Interviewer: One arginine stands out on this target: it carries a positive charge on a helical surface, and in the starting model two acidic side chains of the binder pair with it. The target is an ArnR1-like winged helix-turn-helix domain-containing protein from Anaerolineae bacterium, and the binder is a 69-residue miniprotein.
Target sequence: MKSKLRRYLQNKKIDSLQKLQFLLFLYKNPSLKGTLHELAQRTYFGDTSLLSKILAELHSVGLIEEADQSYQLCTKSGAKAYLKGLARLFDDPLIRQKLLQVIPKQVAVPVMAY
Starting binder: SSLSYRLFALRQDRQWFREDMAAYRRQKREFRKNKGKLSKEEQRRLWREIQDFRRNSRRIFINGVRALL

Backbone model:
Amino acid sequence: MKSKLRRYLQNKKIDSLQKLQFLLFLYKNPSLKGTLHELAQRTYFGDTSLLSKILAELHSVGLIEEADQSYQLCTKSGAKAYLKGLARLFDDPLIRQKLLQVIPKQVAVPVMAY
Amino acid sequence: SSLSYRLFALRQDRQWFREDMAAYRRQKREFRKNKGKLSKEEQRRLWREIQDFRRNSRRIFINGVRALL
Repeated sequence: MKSKLRRYLQNKKIDSLQKLQFLLFLYKNPSLKGTLHELAQRTYFGDTSLLSKILAELHSVGLIEEADQSYQLCTKSGAKAYLKGLARLFDDPLIRQKLLQVIPKQVAVPVMAY
Repeated sequence: SSLSYRLFALRQDRQWFREDMAAYRRQKREFRKNKGKLSKEEQRRLWREIQDFRRNSRRIFINGVRALL
């Protein structure tokens, strides 16, 4: 089970709790889109430097699309299926606990210390 | 590092803990319903796993609060 879950996260480089939390928030709010600053306000990410890094990384793996400085969840069927699967895994508390155990811990930042 | 992120993370941490406690209660109910079909060794192992789930839920919640305060 854990090796399957680890591989699922690794396929889209979901290597931090912050990325995971951001993705799940957007999935629950699929009409949400906007510029970096608009998204920082709507998602409670006040640190635009951190959010910019998250957006760039998620764009590089095909989960976020960008057009005219506006970001949103990618609407292609592959990205949609991946996000639906991730959200379903997090709806099960037993699986969620295992997923949180396989996310790499950050060495220096306490926010990611689970 | 902003206050907005800390509030979002605390709310999510609290919500996950509430969901975990509901799942813990369901696991206990199913254990009590079905334990007659299990050996004593299987009962002890399963009960320990259910208690480990609760303990892990508390640890994740407390650590999440500490990391944000």
The arginine is the target's Arg96, and its partners are the binder's Glu19 and Asp20. How firm is the evidence we are about to discuss?

Designer: Nothing here comes from a lab. The structures are computed, and each effect is called from how a structure prediction model scores the interface. In the starting model, the binder's first helix also places Trp16 by Arg96 and Tyr5 near the target's Gln18 and Phe45. Its second helix sets Phe53 against the target's Pro93, Leu94 and Gln97.

Interviewer: Start on helix 2 with p.Asn56Val + p.Ser57Leu + p.Arg59Tyr. Asn56 lies against the target's Gln97, Ser57 hydrogen-bonds to it, and Arg59 only grazes Gln101. If we swap in this variant, is the binder predicted to hold onto the target any differently?

Designer: Yes, it is predicted to lose hold, by a large margin. The model can't place the new side chains reliably, so there are no new contacts to read. One inference is that polar Gln97 loses polar partners when valine and leucine arrive, but the three mutations can't be separated. The starting design remains the incumbent.

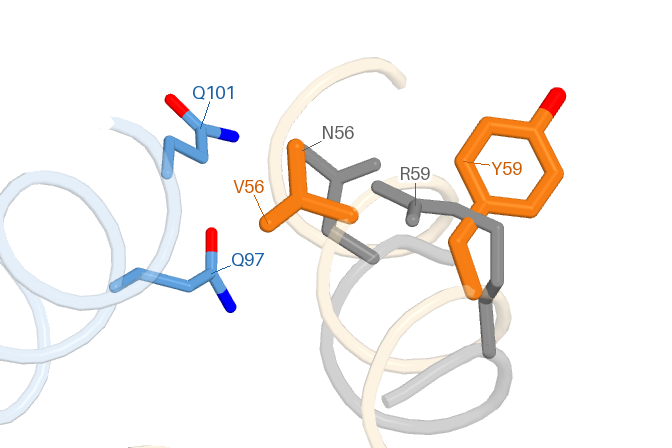
Close-up of p.Asn56Val and p.Arg59Tyr laid onto the earlier design's pose, with the old side chains gray, the new ones orange and the target's Gln97 and Gln101 blue. Only one of the repeated predictions is pictured each time, with dashes for its possible hydrogen bonds; the text goes by what most predictions agree on, which may be fewer bonds.

Interviewer: Next, the N-terminal loop. Ser2 hydrogen-bonds to the backbone of the target's Gly46 and rests against that residue. I'm worried p.Ser2Asn might wreck binding. Should I be?

Designer: No, the prediction is that it enhances binding, and by a lot. Yet Asn2 has no lasting contact with the target, the pose shifts, and Phe8 no longer touches the target's Gln21. The contacts don't explain the gain. This mutation is carried forward, so the design with Asn2 is the new incumbent.

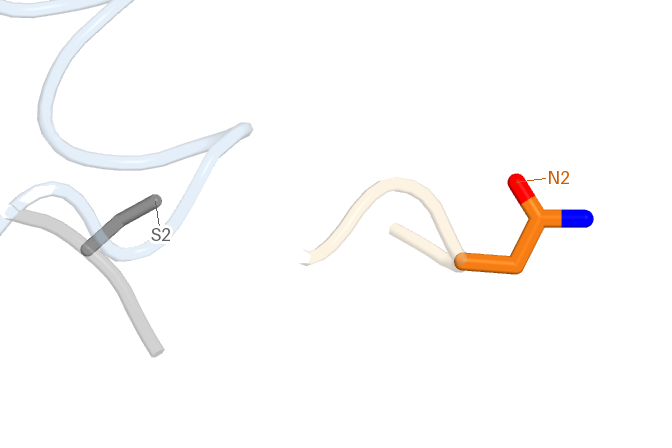
Close-up of p.Ser2Asn with the old binder laid onto the new pose; no target residue is near enough to be drawn.

Interviewer: Back to helix 2. Phe53 covers the target's Pro93, Leu94 and Gln97, and its backbone hydrogen-bonds to Gln97. Briefly: p.Phe53Val and predicted binding?

Designer: Impairs it, severely, according to the model. Val53 has no dependable placement. Valine is smaller and not aromatic, so it probably can't fill the space phenylalanine fills. With only one mutation here, the predicted loss belongs to this position. The incumbent stays.

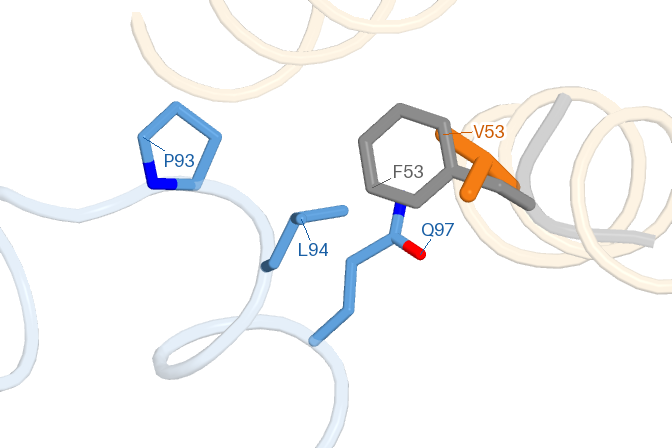
Close-up of p.Phe53Val beside the target's Pro93, Leu94 and Gln97.

Interviewer: The next candidate is p.Ser1Gln + p.Arg66Val. Ser1, in the loop, just brushes the target's Tyr44, and Arg66, late in helix 2, has no lasting contact. Does the pair confer improved recognition of the target in the predictions?

Designer: No, predicted recognition worsens greatly. Gln1 still only brushes Tyr44 and Val66 still touches nothing steadily, though the pose as a whole shifts. These contacts don't account for so large a drop, and the two mutations aren't tested apart. The incumbent is unchanged.

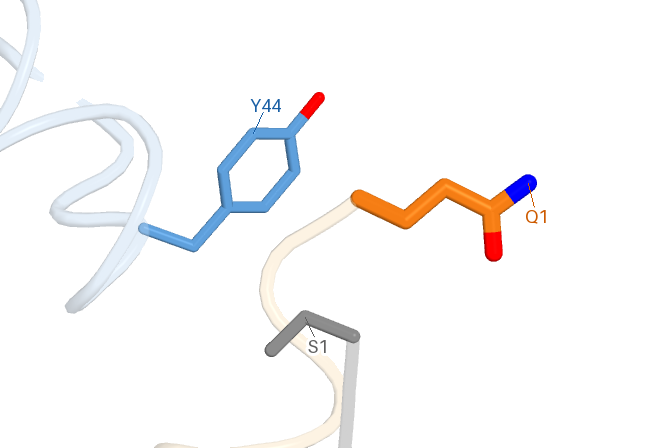
Close-up of p.Ser1Gln with the old binder laid onto the new pose, beside the target's Tyr44.

Interviewer: Now both helices at once: p.Trp16Asp + p.Phe53Ser. Trp16, in helix 1, lies against the target's Leu24, Phe90, Arg96 and Leu100, and its backbone hydrogen-bonds to Arg96. Phe53 has the contacts we just described. Suppose someone swapped in both. Would that be a predicted upgrade for binding?

Designer: No, a steep predicted downgrade. Neither new residue is placed with any confidence. Two large aromatic side chains give way to small polar ones beside a largely nonpolar patch, which plausibly costs a lot of buried surface. Trp16's own share can't be read from this pair, since changing Phe53 alone is already predicted to be harmful. We keep the incumbent.

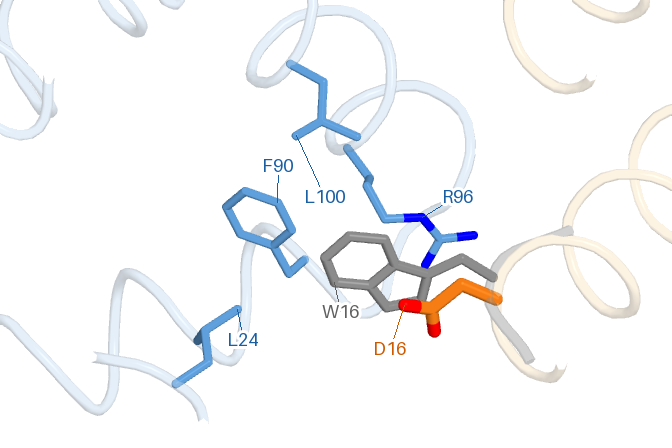
Close-up of p.Trp16Asp laid onto the earlier design's pose, beside the target's Leu24, Phe90, Arg96 and Leu100.

Interviewer: Then p.Tyr5Ser + p.Phe53Met. Tyr5, near the start of helix 1, lies against the target's Gln21, Phe25 and Phe45. Phe53 is as before. Is predicted binding preserved, improved or reduced?

Designer: Reduced, and heavily. Ser5 makes no lasting contact, and Met53 keeps only Gln97 of its three neighbors. The pose shifts, Phe8 comes away from the target's Phe25, and Trp16 from Leu100. Serine is probably too small to replace tyrosine's ring, but the two mutations share the blame. The incumbent holds.

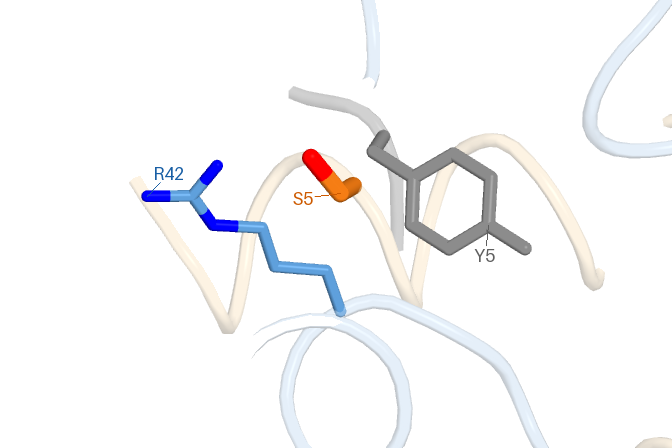
Close-up of p.Tyr5Ser with the old binder laid onto the new pose, beside the target's Arg42.

Interviewer: Another pair: p.Ala9Val + p.Phe53Asn. Ala9, in helix 1, lightly touches the target's Gln21, and Phe53 still sits over Pro93, Leu94 and Gln97. If we swap in the pair, is the binder predicted to hold on any differently?

Designer: Yes, it loses hold badly in the prediction. Val9 does settle against Gln21, Tyr5 gains a hydrogen bond to the backbone of the target's Phe22, and Asp20 now rests against Gln97. But Asn53 only skims Gln97, and Asn56 loses both its hydrogen bond and its contact there. A likely reason is that polar asparagine is a poor stand-in for phenylalanine against proline and leucine. The incumbent remains.

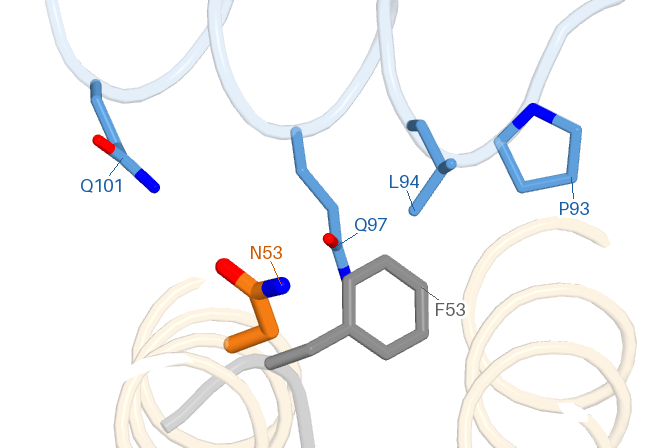
Close-up of p.Phe53Asn beside the target's Pro93, Leu94, Gln97 and Gln101.

Interviewer: Let's return to the arginine. Glu19, in helix 1, forms a salt bridge with the target's Arg96. I'm worried p.Glu19Arg might wreck binding. Should I be?

Designer: Yes, binding is predicted to worsen sharply. The model finds no reliable position for Arg19. The inference is simple: a salt bridge is replaced by two positive charges that repel. This is a lone mutation, so the effect is its own. The incumbent stands.

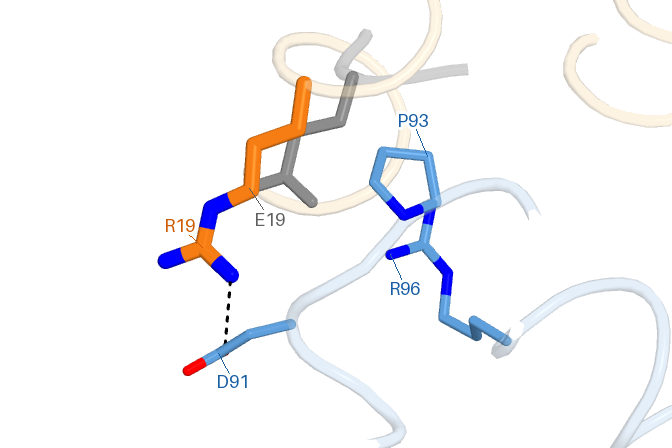
Close-up of p.Glu19Arg beside the target's Asp91, Pro93 and Arg96.

Interviewer: Three in helix 2: p.Asp52Gly + p.Phe53Tyr + p.Ile60Val. Asp52 faintly touches the target's Gln97, Phe53 has its usual three neighbors, and Ile60 lies against Gln97 and Leu100. Briefly: these three and predicted binding?

Designer: Impairs it, by a large margin in the model. None of the three is placed confidently. Tyrosine keeps the aromatic ring but adds a polar hydroxyl, which may suit Pro93 and Leu94 less well. That is tentative, because Gly52 or Val60 could be responsible instead. No change to the incumbent.

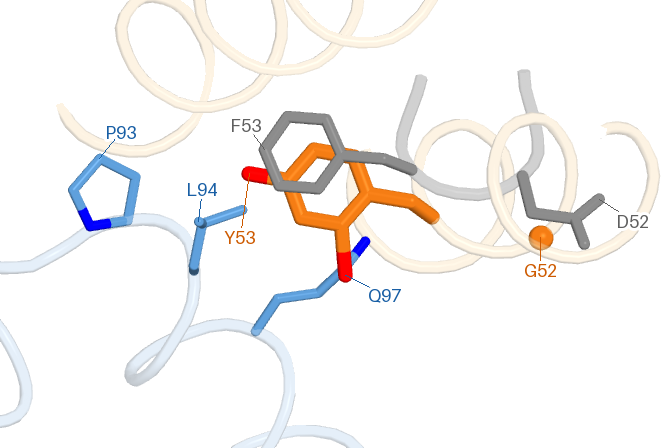
Close-up of p.Phe53Tyr and p.Asp52Gly beside the target's Pro93, Leu94 and Gln97.

Interviewer: Now p.Ser1Trp + p.Ser4Tyr + p.Asn56Thr. Ser1 brushes the target's Tyr44, Ser4 in the same loop rests against it, and Asn56 both hydrogen-bonds to Gln97 and lies against it. Does this candidate confer improved recognition, as predicted?

Designer: No, predicted recognition worsens, plainly though less drastically than in most of the losses so far. Trp1 finds no steady partner, Tyr4 still rests against Tyr44, and Thr56 touches Gln97 without the hydrogen bond. The pose shifts, and Tyr5 gains a hydrogen bond to the target's Gln21. The lost polar link at Gln97 may contribute, but the trio can't be untangled. The incumbent stays.

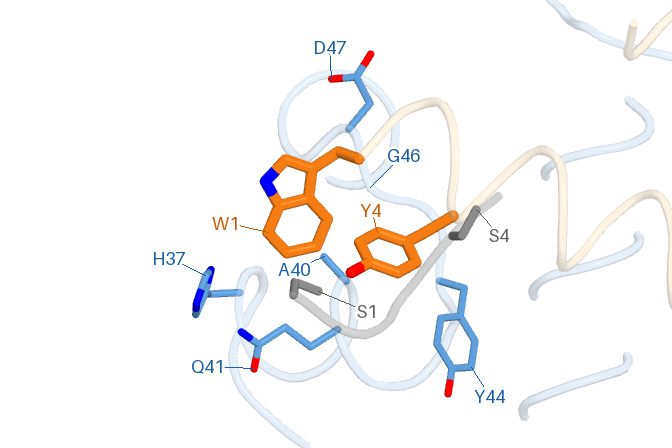
Close-up of p.Ser1Trp and p.Ser4Tyr with the old binder laid onto the new pose, beside the target's His37, Ala40, Gln41, Tyr44, Gly46 and Asp47.

Interviewer: Another trio near that end: p.Leu3Phe + p.Ser4Asn + p.Phe8Trp. Leu3, in the loop, barely reaches the target's Tyr44. Ser4 rests against Tyr44, and Phe8, in helix 1, against Phe25 and Lys28. Suppose someone swapped these in. Would that be a predicted upgrade?

Designer: Yes, a clear predicted upgrade. Phe3 now lies against the target's Asn29 and Leu32, Asn4 keeps Tyr44, and Trp8 covers Leu24 and Phe25. Larger aromatic side chains probably bury more of this nonpolar surface, though no single mutation can claim the gain. All three are carried forward, so the incumbent now has Asn2, Phe3, Asn4 and Trp8.

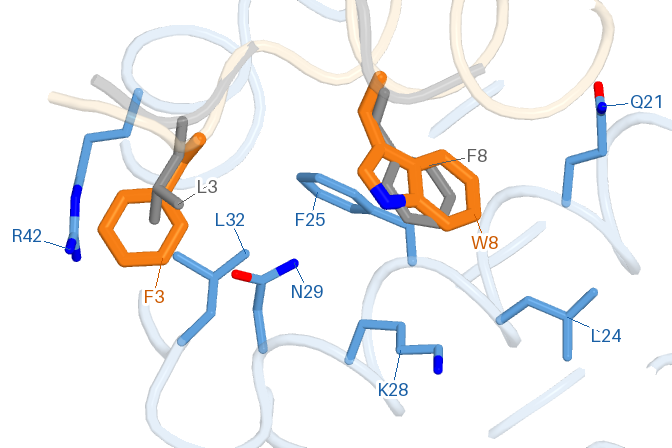
Close-up of p.Phe8Trp and p.Leu3Phe beside the target's Gln21, Leu24, Phe25, Lys28, Asn29, Leu32 and Arg42.

Interviewer: Then p.Asp20Ser + p.Arg55Tyr + p.Ser57Lys. Asp20, in helix 1, forms a salt bridge with the target's Arg96. In helix 2, Arg55 has no lasting contact and Ser57 hydrogen-bonds to Gln97. Is predicted binding preserved, improved or reduced?

Designer: Reduced, and by a lot. Ser20 just grazes Arg96, Lys57 holds nothing, and Tyr55 picks up the target's Lys105. Glu49 and Asn56 gain hydrogen bonds to Gln97, and Asn56 also reaches Leu100. Against that, Trp16 and Phe53 lose their backbone hydrogen bonds, and Phe53 leaves Pro93. Removing a negative charge beside Arg96 is a plausible cause, not an isolated one. The incumbent is kept.

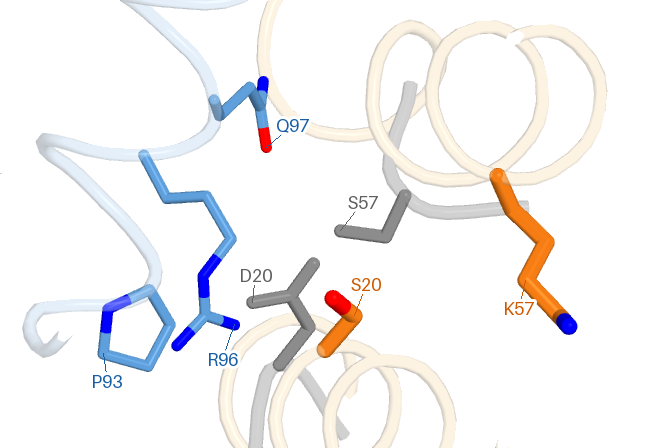
Close-up of p.Asp20Ser and p.Ser57Lys beside the target's Pro93, Arg96 and Gln97.

Interviewer: Two leucines in helix 1: p.Asp13Leu + p.Gln27Leu. Asp13 has no steady contact, and Gln27 only skims the target's Leu94. With both in place, is the binder predicted to hold on any differently?

Designer: Yes, it is predicted to hold on better, by a clear margin. Leu13 lightly touches the target's Gln21 and Leu27 still only skims Leu94. Contacts this slight don't really explain the gain, and the pair isn't split. Both leucines join the incumbent.

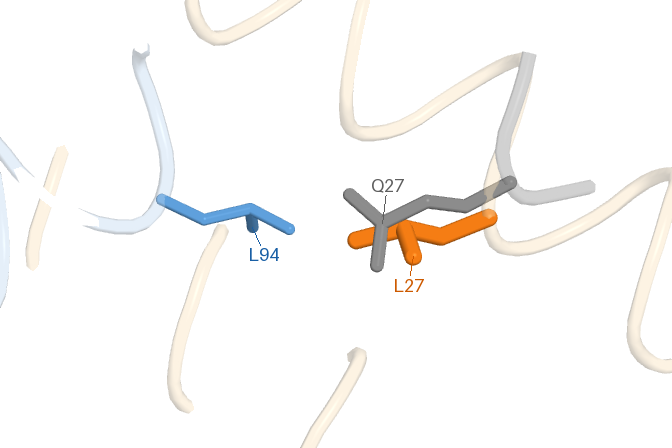
Close-up of p.Gln27Leu beside the target's Leu94.

Interviewer: Next, p.Arg6Val + p.Ile60Met. Arg6, in helix 1, faintly touches the target's Thr43, Tyr44 and Phe45, and Ile60, in helix 2, lies against Leu100. I'm worried this pair might wreck binding. Should I be?

Designer: No, it seems to leave predicted binding about where it was. Val6 loses those faint touches, while Met60 reaches Gln97 and Gln101 as well as Leu100. Perhaps one change offsets the other, or perhaps neither matters much. With no gain to carry forward, the incumbent is unchanged.

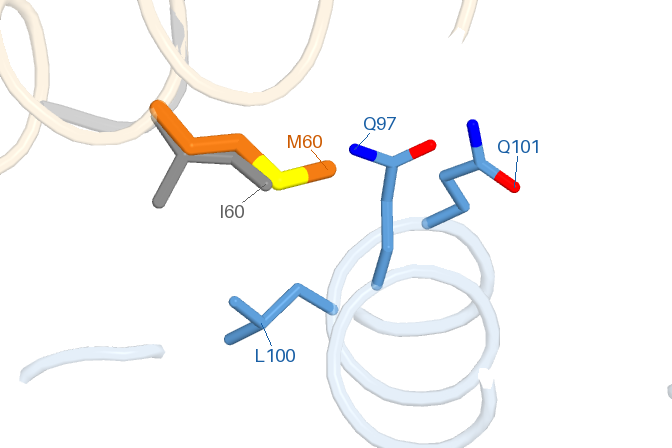
Close-up of p.Ile60Met beside the target's Gln97, Leu100 and Gln101.

Interviewer: Now p.Asn4Phe + p.Gly64Ala. Asn4 rests against the target's Tyr44, and Gly64, in helix 2, faintly touches Leu17. Briefly: this pair and predicted binding?

Designer: Impairs it, strongly, in the model. Phe4 still meets Tyr44 and Ala64 still only touches Leu17, but the pose shifts. Tyr5 gains a backbone hydrogen bond with Tyr44, and Trp8 and Gln12 move onto Gln21. Meanwhile Phe3 loses Leu32, and Tyr5 loses Gln21 and Phe22. Phenylalanine's bulk may disturb its neighbors, though Ala64 isn't ruled out. The incumbent stays.

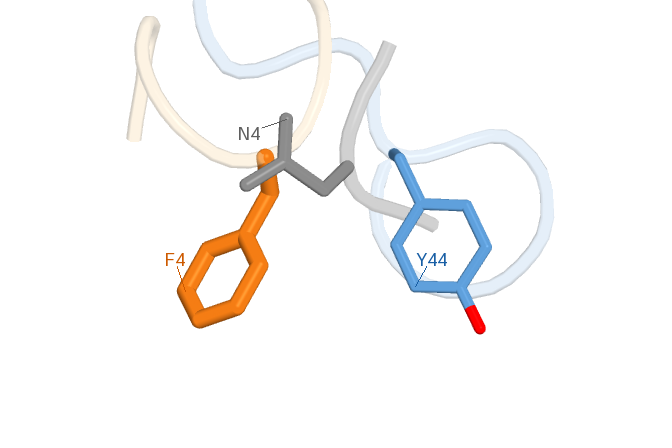
Close-up of p.Asn4Phe with the old binder laid onto the new pose, beside the target's Tyr44.

Interviewer: What about p.Trp8Ala + p.Asn56Ile? Trp8 covers the target's Leu24 and Phe25, and Asn56 lies against Gln97. Does the pair confer improved recognition in the predictions?

Designer: No, predicted recognition worsens greatly. Ala8 reaches nothing steadily, and Phe3 loses Leu32. Ile56 touches Gln97 and Gln101, and Ile60 gains Gln97, yet the overall result is still poor. Alanine is probably too small to cover the nonpolar patch, though Ile56 may share the blame. The incumbent holds.

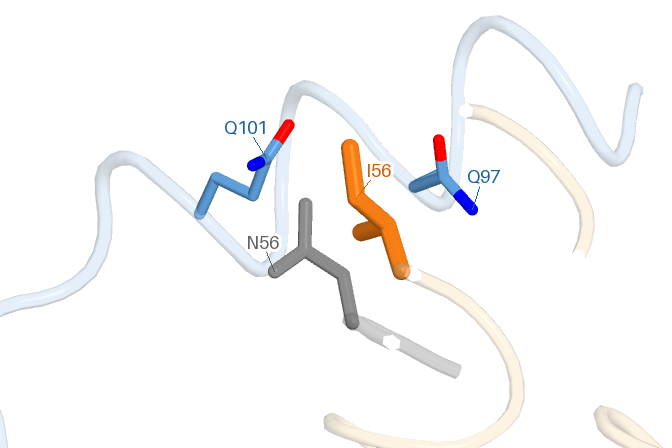
Close-up of p.Asn56Ile beside the target's Gln97 and Gln101.

Interviewer: Then p.Asn4Phe + p.Asp20Ile, with Asn4 on the target's Tyr44 and Asp20 in its salt bridge with Arg96. Suppose someone swapped in both. Would that be a predicted upgrade?

Designer: No, a large predicted downgrade. Neither new side chain is placed reliably. Isoleucine can't pair with Arg96's charge, which is a reasonable suspicion, but Phe4 changes at the same time. The incumbent is retained.

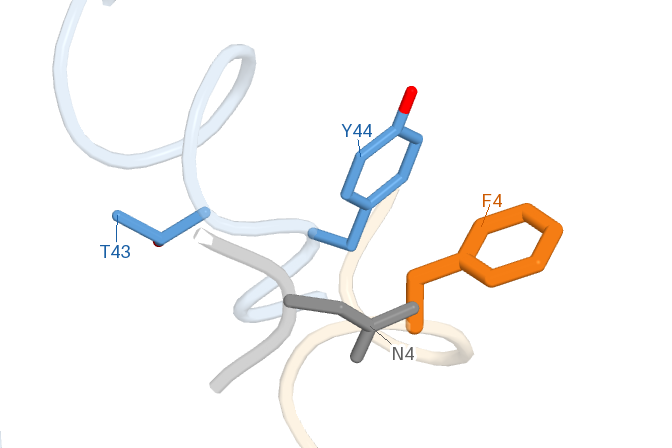
Close-up of p.Asn4Phe laid onto the earlier design's pose, beside the target's Thr43 and Tyr44.

Interviewer: Staying with that acid: p.Asp20Tyr + p.Arg58Asp. Asp20 still has its salt bridge, and Arg58, in helix 2, has no lasting contact. Is predicted binding preserved, improved or reduced?

Designer: Reduced, again by a wide margin. Tyr20 rests against the target's Pro93 and Arg96, Arg6 gains Tyr44 and Phe45, and Ala67 gains Gln18. But Trp16 loses its backbone hydrogen bond to Arg96, and both Ala23 and Phe53 leave Pro93. Tyrosine offers contact without the negative charge, which may be the trouble, though Asp58 is there too. We stay with the incumbent.

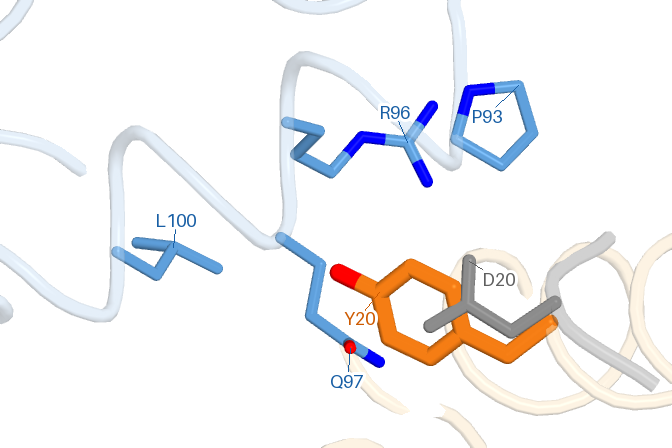
Close-up of p.Asp20Tyr beside the target's Pro93, Arg96, Gln97 and Leu100.

Interviewer: And keeping the charge: p.Asp20Glu + p.Ser57Ala + p.Arg58Met. Asp20 pairs with Arg96, Ser57 now just grazes Gln97, and Arg58 touches nothing steadily. Is the binder predicted to hold on any differently?

Designer: Yes, it is predicted to lose hold, and badly. Glu20 keeps the salt bridge, Ala57 still grazes Gln97 and Met58 has no partner, yet the binder adopts a different pose. These contacts don't say why, and the three mutations aren't separated. The incumbent is not replaced.

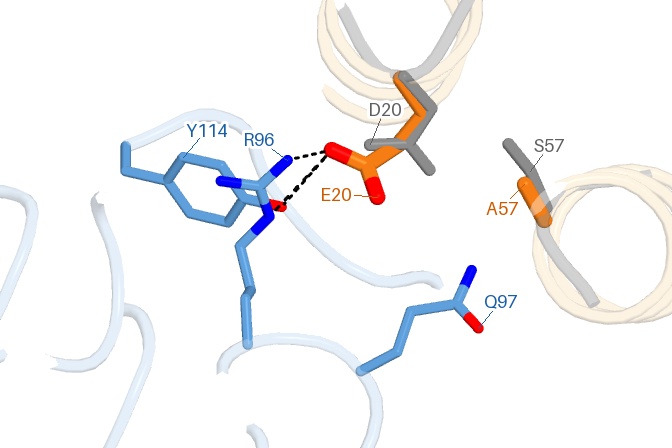
Close-up of p.Asp20Glu and p.Ser57Ala with the old binder laid onto the new pose, beside the target's Arg96, Gln97 and Tyr114.

Interviewer: So which design stands as the overall best?

Designer: The incumbent with p.Ser2Asn + p.Leu3Phe + p.Ser4Asn + p.Phe8Trp + p.Asp13Leu + p.Gln27Leu. It is predicted to be far better than the starting design, and its modelled interface is confident. Whether it binds in reality is unknown.
Final binder: SNFNYRLWALRQLRQWFREDMAAYRRLKREFRKNKGKLSKEEQRRLWREIQDFRRNSRRIFINGVRALL

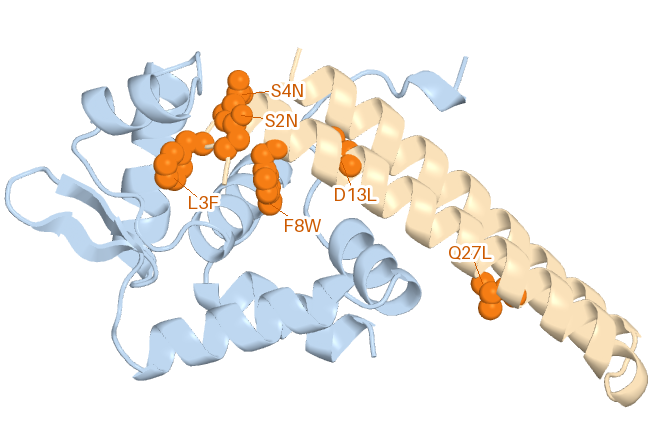
The whole final complex, with the target pale blue, the binder pale orange and the side chains that differ from the start shown as orange spheres.

Interviewer: What does this target want from a binder?

Designer: The predictions favor negative charge facing the target's Arg96. At position 19, reversing the charge is harmful by itself. At position 20, aspartate is the safest choice: serine, isoleucine, tyrosine and even glutamate all accompany large losses, though always with other mutations.

They also favor phenylalanine at 53, over the target's Pro93, Leu94 and Gln97. Valine alone is costly there, and serine, methionine, asparagine and tyrosine all fare badly in company. Large aromatics look suited to positions 5, 8 and 16, which cover the nonpolar patch around Leu24, Phe25, Phe90 and Leu100, though none of these is tested alone. Phenylalanine at 3 arrives with a gain, also shared.

Near Tyr44, asparagine at 4 belongs to a favorable trio, while phenylalanine and tyrosine there appear only in losing combinations. At 56, facing Gln97, polar asparagine is the one to keep: valine, threonine and isoleucine all come with losses, none isolated. Asparagine at 2 helps by itself, for reasons the contacts don't show, and the leucines at 13 and 27 help as a pair.

So avoid positive charge at 19, avoid shrinking the aromatic residues, and don't assume that an added contact, or even a preserved salt bridge, means better predicted binding.